# Fitting a minibinder to a glyoxalase-family protein

How can a helical protein cover a surface that mixes oily side chains with charged and hydrogen-bonding groups? Burying the first kind is usually favorable, while the others need partners to replace the water they lose. Our target, a glyoxalase/fosfomycin resistance/dioxygenase domain-containing protein from the Patescibacteria group, poses this problem across several strands and their neighboring helices and loops.

Target sequence: MDTIQSIYLSFDGKAKEAMEYYQSILGGTLRLQTYGEVMGEKDIQYKDRIIHAYLEHSKILIIARDAHPKYNILAEAPETTHARIASPDETMLSYYFTKLSKGGRVDMPLSRQVWGDAYGMLTDKFGVPWIINIFATEVPTYREKTHVA

Starting minibinder, 93 residues: DRDEYWDEFEEFSRIAREIRRLREAGGDPGDDDDDDVDELLFEAFDLLAAYIHIRNSPGPNPVPRPVLEEIRRRLSDIRNELRSAADDLQRRR

Co-folded model of the target and the binder:
């Protein structure tokens, strides 16, 4: 059964740039509507802000919006919850980790863990924290990390 | 299935644009009458995002189906209320 991985992001004016960036990495169909188009916003500071954006590719769905103080829509700072992509596809997810971390920082290197998965954390150039989790394809015999001199 | 989610965002956006167009054709420059429509529209957008998140959340403790059904009922009520507002404006024209 194919499960859609849904991700919800709020920005303070950067939603279009961020979503176009994610599209360049993940691929897929990006759809956007602005406050000007939907709400008739005329203020040049807000009319091009994104009221909702929708990026869909394969089993990943990213929804995003920009803050607008008139409607009490605030940008939410990242909290304890990361945007997460999880799959057994090592090639694809390793690519995502590398591209998403460009211009940001690696918080935990993508590496194999004692439970068998590859797992990593990053914060991208828009300040969005990510987890990339690559599921193990077999049950490994767990061993301590071996240091090779 | 995933295209269905976008279709609902777009549907509510279309209703909002129609209401705004009808109000502008009536020569109403004020934005006071838009507040209740704006509130309904943003409630619908928030409910759609919540519905998608809850329905697609992985984990051992999914949200009960009655919560999902209540969200669908409220979305339907909002849609009907927005369409009724548009119909009322159209009859004035």
């Amino acid at each position: 059964m194919d499960t859609i991985q849904s991700i919800y992001l709020s920005f303070d004016g950067k939603a279009k740039e961020a979503m176009e960036y994610y599209q360049s990495i993940l691929g897929g169909t990006l759809r956007l509507q602005t406050y000007g188009e939907v709400m008739g916003e005329k203020d040049i500071q807000y009319k091009d802000r994104i009221i909702h954006a929708y990026l869909e590719h394969s089993k990943i769905l990213i929804i995003a919006r920009d803050a607008h103080p008139k409607y009490n829509i605030l940008a939410e700072a990242p909290e304890t919850t990361h945007a997460r992509i999880a799959s057994p596809d090592e090639t694809m997810l390793s690519y995502y980790f590398t591209k998403l971390s460009k211009g940001g920082r690696v918080d935990m290197p993508l590496s194999r863990q004692v439970w068998g998965d590859a797992y990593g954390m990053l914060t991208d150039k828009f300040g969005v924290p990510w987890i990339i989790n690559i599921f193990a394809t077999e049950v490994p015999t767990y061993r301590e990390k071996t240091h090779v001199a | 299935d995933r295209d269905e989610y976008w279709d609902e965002f777009e549907e509510f956006s279309r209703i909002a644009r129609e209401i705004r167009r009808l109000r502008e054709a009536g020569g109403d420059p004020g934005d006071d009458d838009d507040d209740d429509v704006d509130e309904l529209l943003f409630e619908a957008f928030d409910l759609l995002a919540a519905y998608i998140h809850i329905r697609n959340s992985p984990g051992p403790n999914p949200v009960p189906r009655p919560v999902l059904e209540e969200i669908r009922r409220r979305l339907s009520d909002i849609r009907n209320e927005l369409r009724s507002a548009a119909d009322d404006l159209q009859r004035r024209r």

All structures and binding effects here are computed estimates that await experimental confirmation. Each variant is made from the parent, the best design up to that point, and substitutions always refer to the binder.

## 1. A16Y/R17L/F42W

On binder helix 1, A16 grazes target V38 and R17 rests against E37. On helix 2, F42 nestles among target Y35, M39, I51, Y71 and I73. Do these substitutions tighten or loosen predicted binding?

They loosen it greatly, by the look of it. No reliable bound arrangement emerges, so contacts cannot identify a culprit.

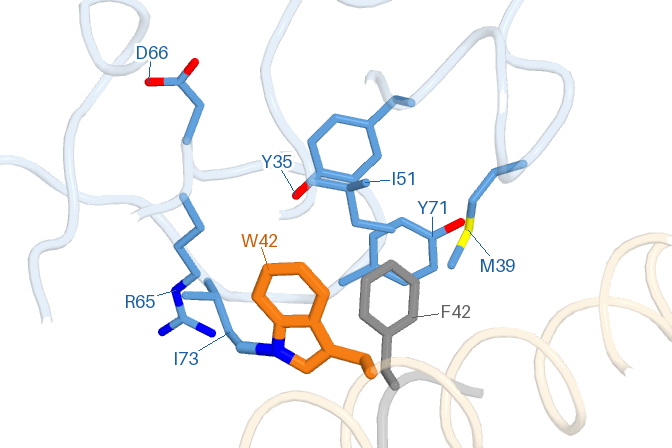
F42W, with the old side chain gray, the new one orange, and target residues including Y35, I51 and Y71 blue. Throughout, dashed lines are the polar contacts of just the one model drawn; the discussion ignores those that don't recur across predictions.

## 2. W6R

Binder W6, on helix 1, lies across target R31, Q33, H52 and Y54. Would you tag arginine here as better, worse or a tie?

Worse, says the prediction, and the binder cannot be placed with confidence. Losing the broad aromatic ring may leave this parent poorly anchored.

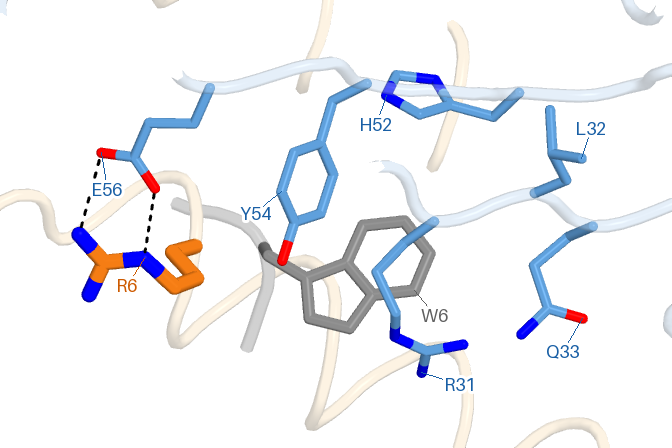
W6R beside target R31, Q33, H52 and Y54.

## 3. R2F

Early in helix 1, binder R2 touches target I4, salt-bridges E56, and makes backbone-mediated hydrogen bonds with Y54 and S58. Is R2F predicted to be the better binder?

No, it is predicted comparable, and the parent stays. F2 keeps the bond to target Y54 and leans on Y54, E56 and L61. This packing, plus a new salt bridge from binder D3 to target R31, may offset the lost charge pair.

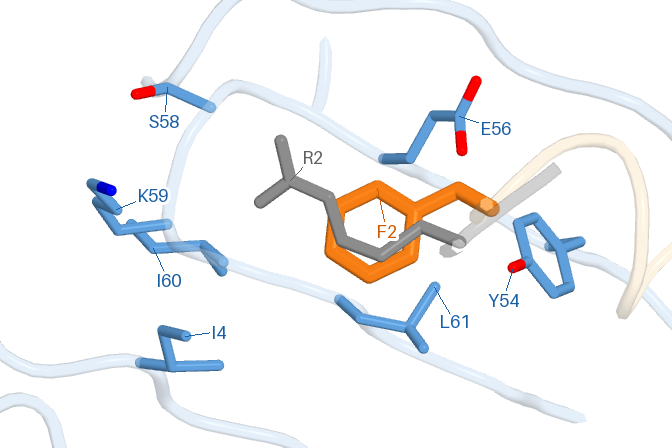
R2F beside target Y54, E56 and L61.

## 4. W6R/E10D/A50R

Binder W6 covers target R31, Q33, H52 and Y54, E10 brushes Q33, and A50 on helix 2 has no steady partner. Does this variant gain or lose affinity?

It gains predicted affinity and becomes the parent. The binder shifts: R6 lies against target Y54 and salt-bridges E56, D10 pairs with target R31, and R50 grazes target L74. Binder Y5 also gains a hydrogen bond to target H52. W6R alone is unfavorable, so its companions evidently matter, perhaps by supporting a placement with complementary charges. Their separate contributions are unknown.

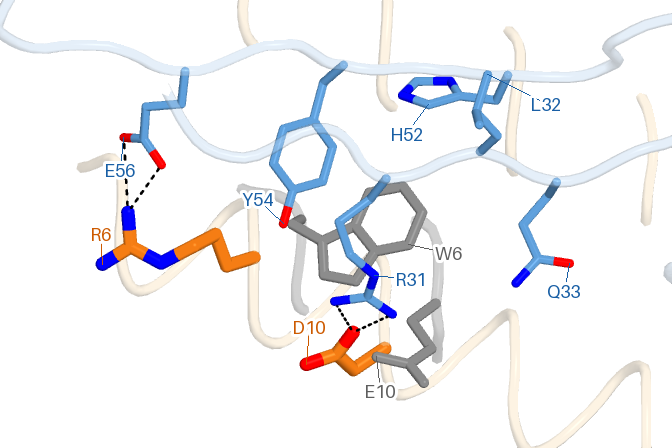
W6R and E10D beside target R31, Y54 and E56.

## 5. Y5R/D38G/E39F

Binder Y5 hydrogen-bonds to target H52 and contacts Y54 and L61. On helix 2, D38 meets target M39 and E39 skims Y71. Should the binder attach better after these substitutions?

No, it is expected to attach less well. F39 reaches target K70, Y71 and L74, but R5 finds no steady partner and G38 makes only glancing contact. Losing the tyrosine, or putting flexible glycine in a helix, could outweigh the new packing.

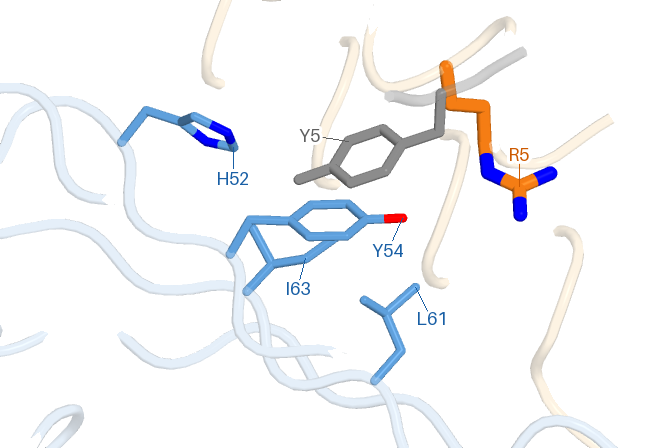
Y5R beside target H52, Y54, L61 and I63.

## 6. A49S

Binder A49, on helix 2, sits against target Y8. Does adding a hydroxyl tighten or loosen binding?

The prediction is far looser binding. S49 still touches target Y8 and hydrogen-bonds to H52, while binder F45 loses its backbone hydrogen bond to that histidine. The new bond may not repay the cost of taking a hydroxyl out of water.

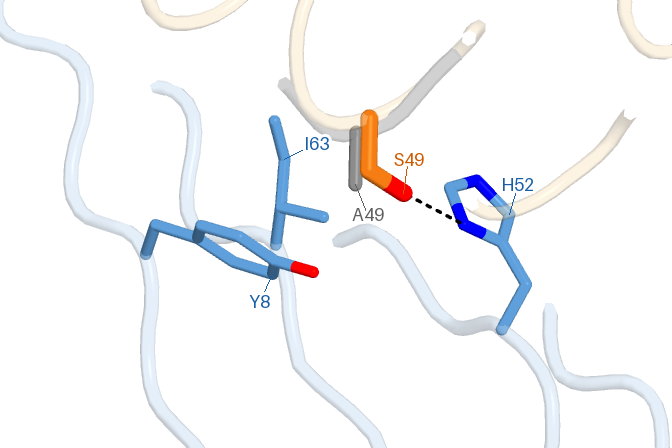
A49S beside target Y8, H52 and I63.

## 7. R6H/R17H/F42L

Binder R6 contacts target Y54 and pairs with E56, R17 grazes Q33, and F42 meets Y35, I51 and Y71. Is this variant better, worse or a tie?

Worse, as computed. H6 keeps target Y54 but trades the E56 salt bridge for a hydrogen bond. H17 meets target E37, and L42 contacts I51, Y71 and I73. Weaker charge pairing and the missing phenyl ring are both plausible costs.

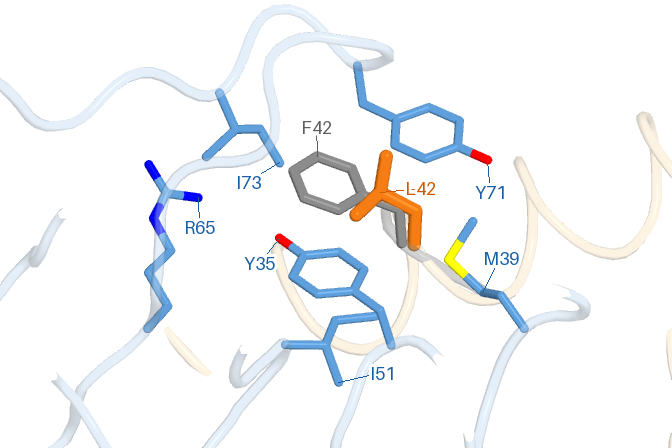
F42L beside target Y35, I51, Y71 and I73.

## 8. H53V

Binder H53, on helix 2, hydrogen-bonds to target S6 and rests on I7 and Y8. Is valine predicted to make the better binder?

Yes, predicted far better, and this variant becomes the parent. V53 fits against target S6, I7 and Y8. Binder D46 gains a hydrogen bond to target Y8, and binder Y5 reaches target I63. A compact nonpolar side chain probably seats the helix better against this strand, even at the price of a hydrogen bond.

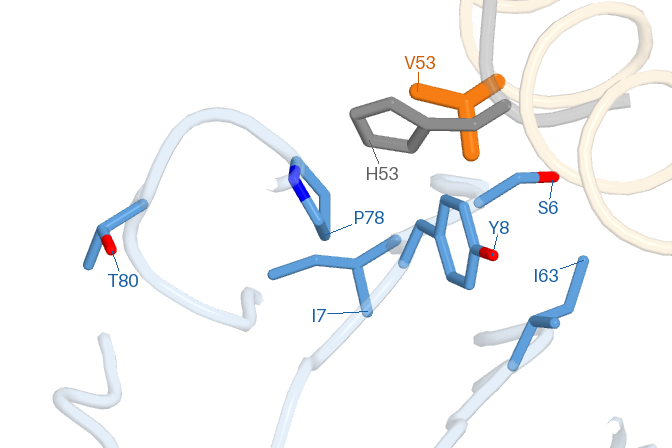
H53V beside target S6, I7 and Y8.

## 9. R6H/F9L/R50F

Binder R6 pairs with target E56, and F9 spans R31, Q33, H52 and Y54. Binder R50 now touches target Y8 and bonds to the E76 backbone, though close to positively charged R65. Is affinity gained or lost?

Much predicted affinity is lost. H6 offers target E56 a hydrogen bond in place of the salt bridge, L9 misses Q33, and F50 contacts only A75. Binder R2 also loses its bridge to target E56, so lost charge pairing may contribute.

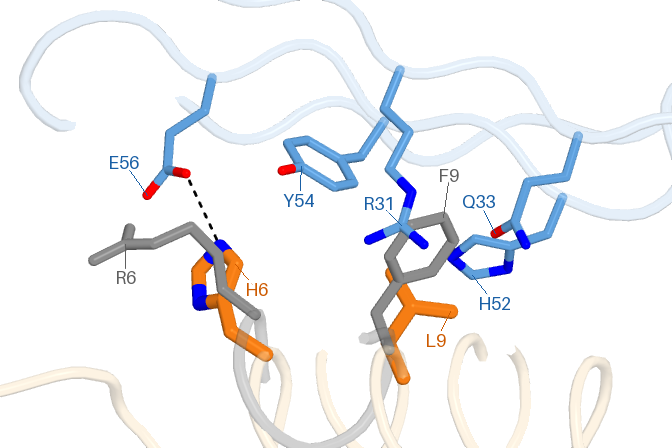
F9L and R6H beside target R31, H52, Y54 and E56.

## 10. E39H

Binder E39 lies against target Y71 and L74. Should the binder attach better with histidine here?

No, modelled attachment is about as before, and the parent stays. H39 touches the same residues, suggesting that this contact does not need a negative charge.

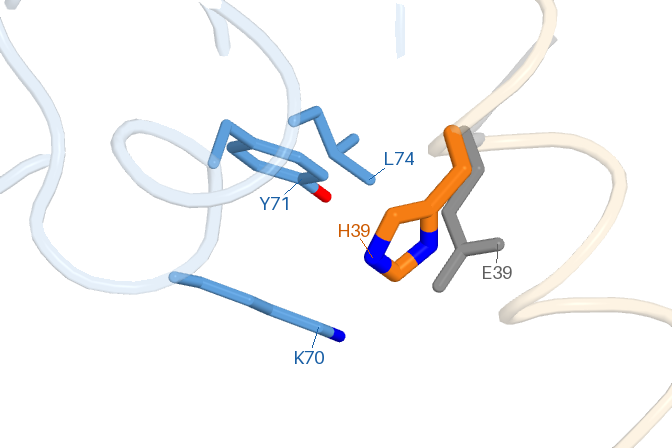
E39H beside target K70, Y71 and L74.

## 11. A49S

In the present parent, binder A49 contacts target I63 as well as Y8. Does serine tighten or loosen binding in this setting?

It loosens it, going by the prediction. S49 keeps both neighbors but makes no hydrogen bond to the target, and binder Y5 loses its hold on target H52. Both serine variants suggest that this spot prefers a nonpolar group.

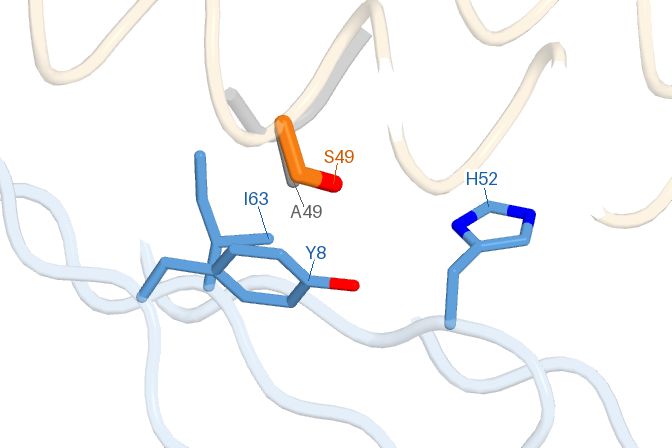
A49S beside target Y8, H52 and I63.

## 12. D1S/R20A/I52A

Binder D1, at the chain's tip, has no steady target contact. R20 on helix 1 bonds to the target G36 backbone, and I52 on helix 2 touches target L61. Better, worse or a tie?

A predicted tie, so the parent stays. S1 remains unengaged, A20 skims target E37, and A52 brushes S6, L61 and I63. The trimmed side chains seem dispensable, although opposing effects could cancel.

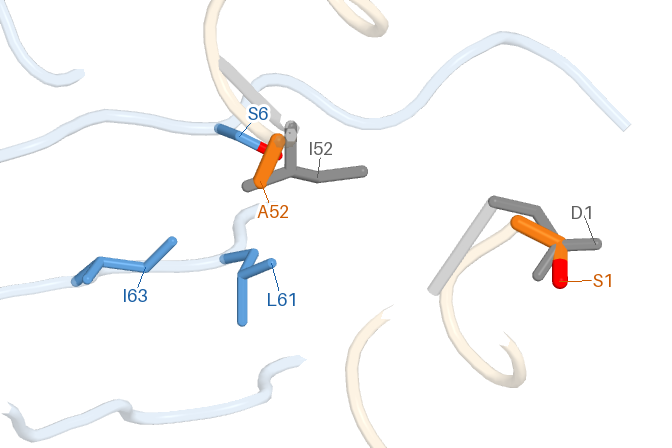
I52A and D1S, with target S6, L61 and I63.

## 13. R2F/R6D/D38A

Binder R2 and R6 both salt-bridge target E56, while D38 meets target M39. Is this variant predicted to bind better?

No, predicted far worse. F2 contacts target I4, E56 and L61, D6 hydrogen-bonds to Y54, and A38 meets Y71. R2F alone is tolerated in the starting design, so the likelier trouble is removing both arginines while placing an acid near target E56. D38A may also contribute.

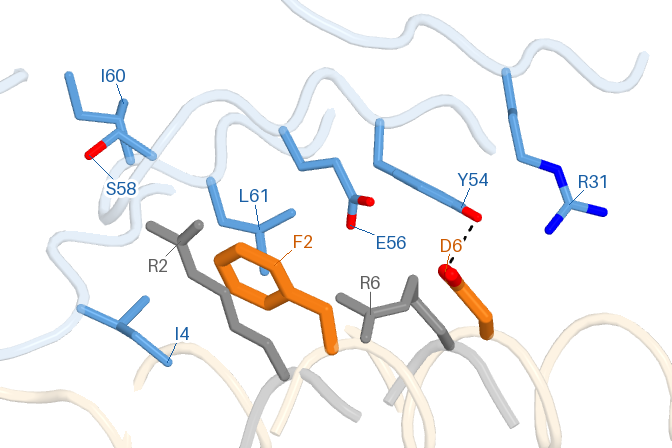
R2F and R6D beside target I4, Y54, E56 and L61.

## 14. R20H/F42V/I52L

Binder R20 bonds to the target G36 backbone, F42 rests on target I51 and Y71, and I52 touches target L61. Does the variant gain or lose affinity?

It loses computed affinity. H20 moves to target G40, L52 to I63, and V42 to M39, Y71 and I73, while binder L41 and F45 lose target V38. Valine may fill the phenylalanine's space poorly, though no variant isolates position 42.

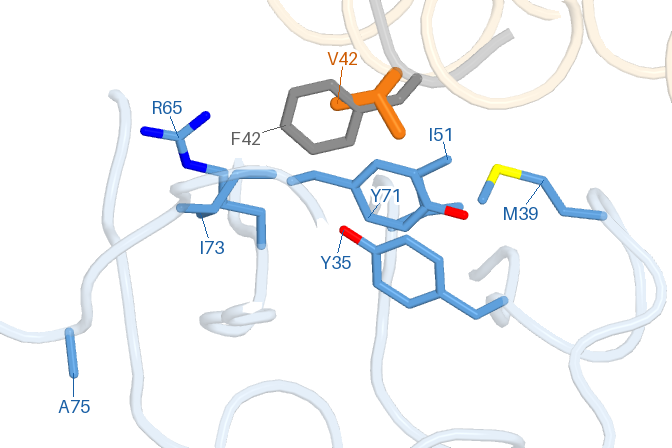
F42V beside target M39, I51, Y71 and I73.

## 15. Q90E

Binder Q90, on helix 3, makes no lasting contact with the target. Should glutamate make the binder attach better?

No, it is expected to attach about as before, and the parent stays. E90 also finds no target partner, which probably explains the indifference.

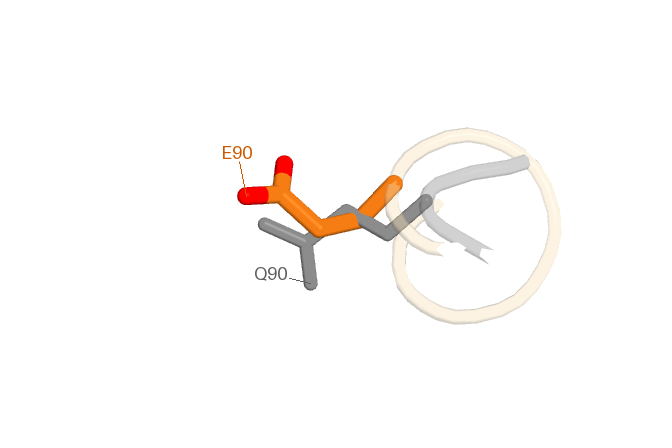
Q90E, with no target residue close enough to draw.

## 16. F45H

Binder F45, on helix 2, presses against target V38 and H52 and makes a backbone hydrogen bond with the latter. Does histidine tighten or loosen binding?

Predicted binding is much looser. H45 only brushes target V38 and I51, and binder R2, Y5 and F9 also lose contacts. The smaller, more polar ring probably cannot supply the packing that steadies the wider interface.

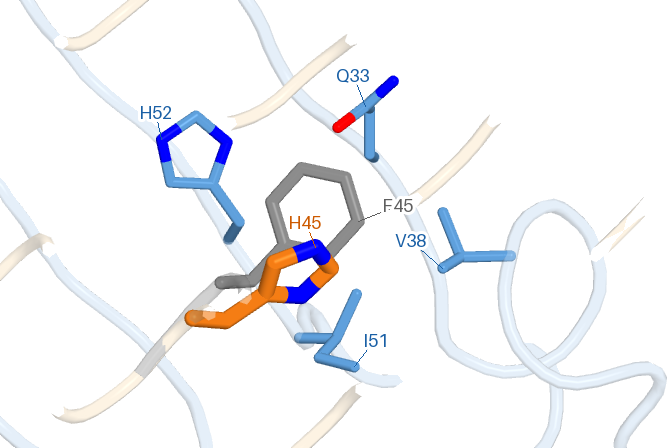
F45H beside target Q33, V38, I51 and H52.

## What the predictions favor

The best design carries W6R/E10D/A50R from variant 4 and H53V from variant 8. It is predicted to bind far better than the start, with a confidently modelled interface.

Final sequence: DRDEYRDEFDEFSRIAREIRRLREAGGDPGDDDDDDVDELLFEAFDLLARYIVIRNSPGPNPVPRPVLEEIRRRLSDIRNELRSAADDLQRRR

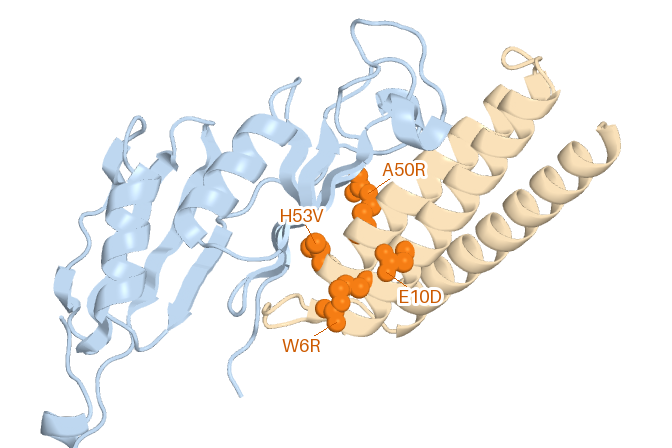
The final complex, with the target pale blue, the binder pale orange, and side chains that differ from the start as orange spheres.

On binder helix 1, the predictions favor aromatic Y5 and F9 over target H52 and Y54, flanked by matching charges: R2 and R6 toward target E56, and D10 toward target R31. Most of this evidence comes from combined substitutions, and R6 is favored only in company.

On helix 2, they favor phenylalanine at 45 against target V38 and H52, and compact nonpolar A49 and V53 over target Y8, each supported by single substitutions. Binder F42 against target I51 and Y71 also seems worth keeping, and D46 supplies polar links to target Y8 and R65. Binder positions 1, 20, 39, 52 and 90 appear more forgiving.

The predictions argue against polar replacements at binder positions 45 and 49, histidine at 53, and leaving target E56 without a positive partner.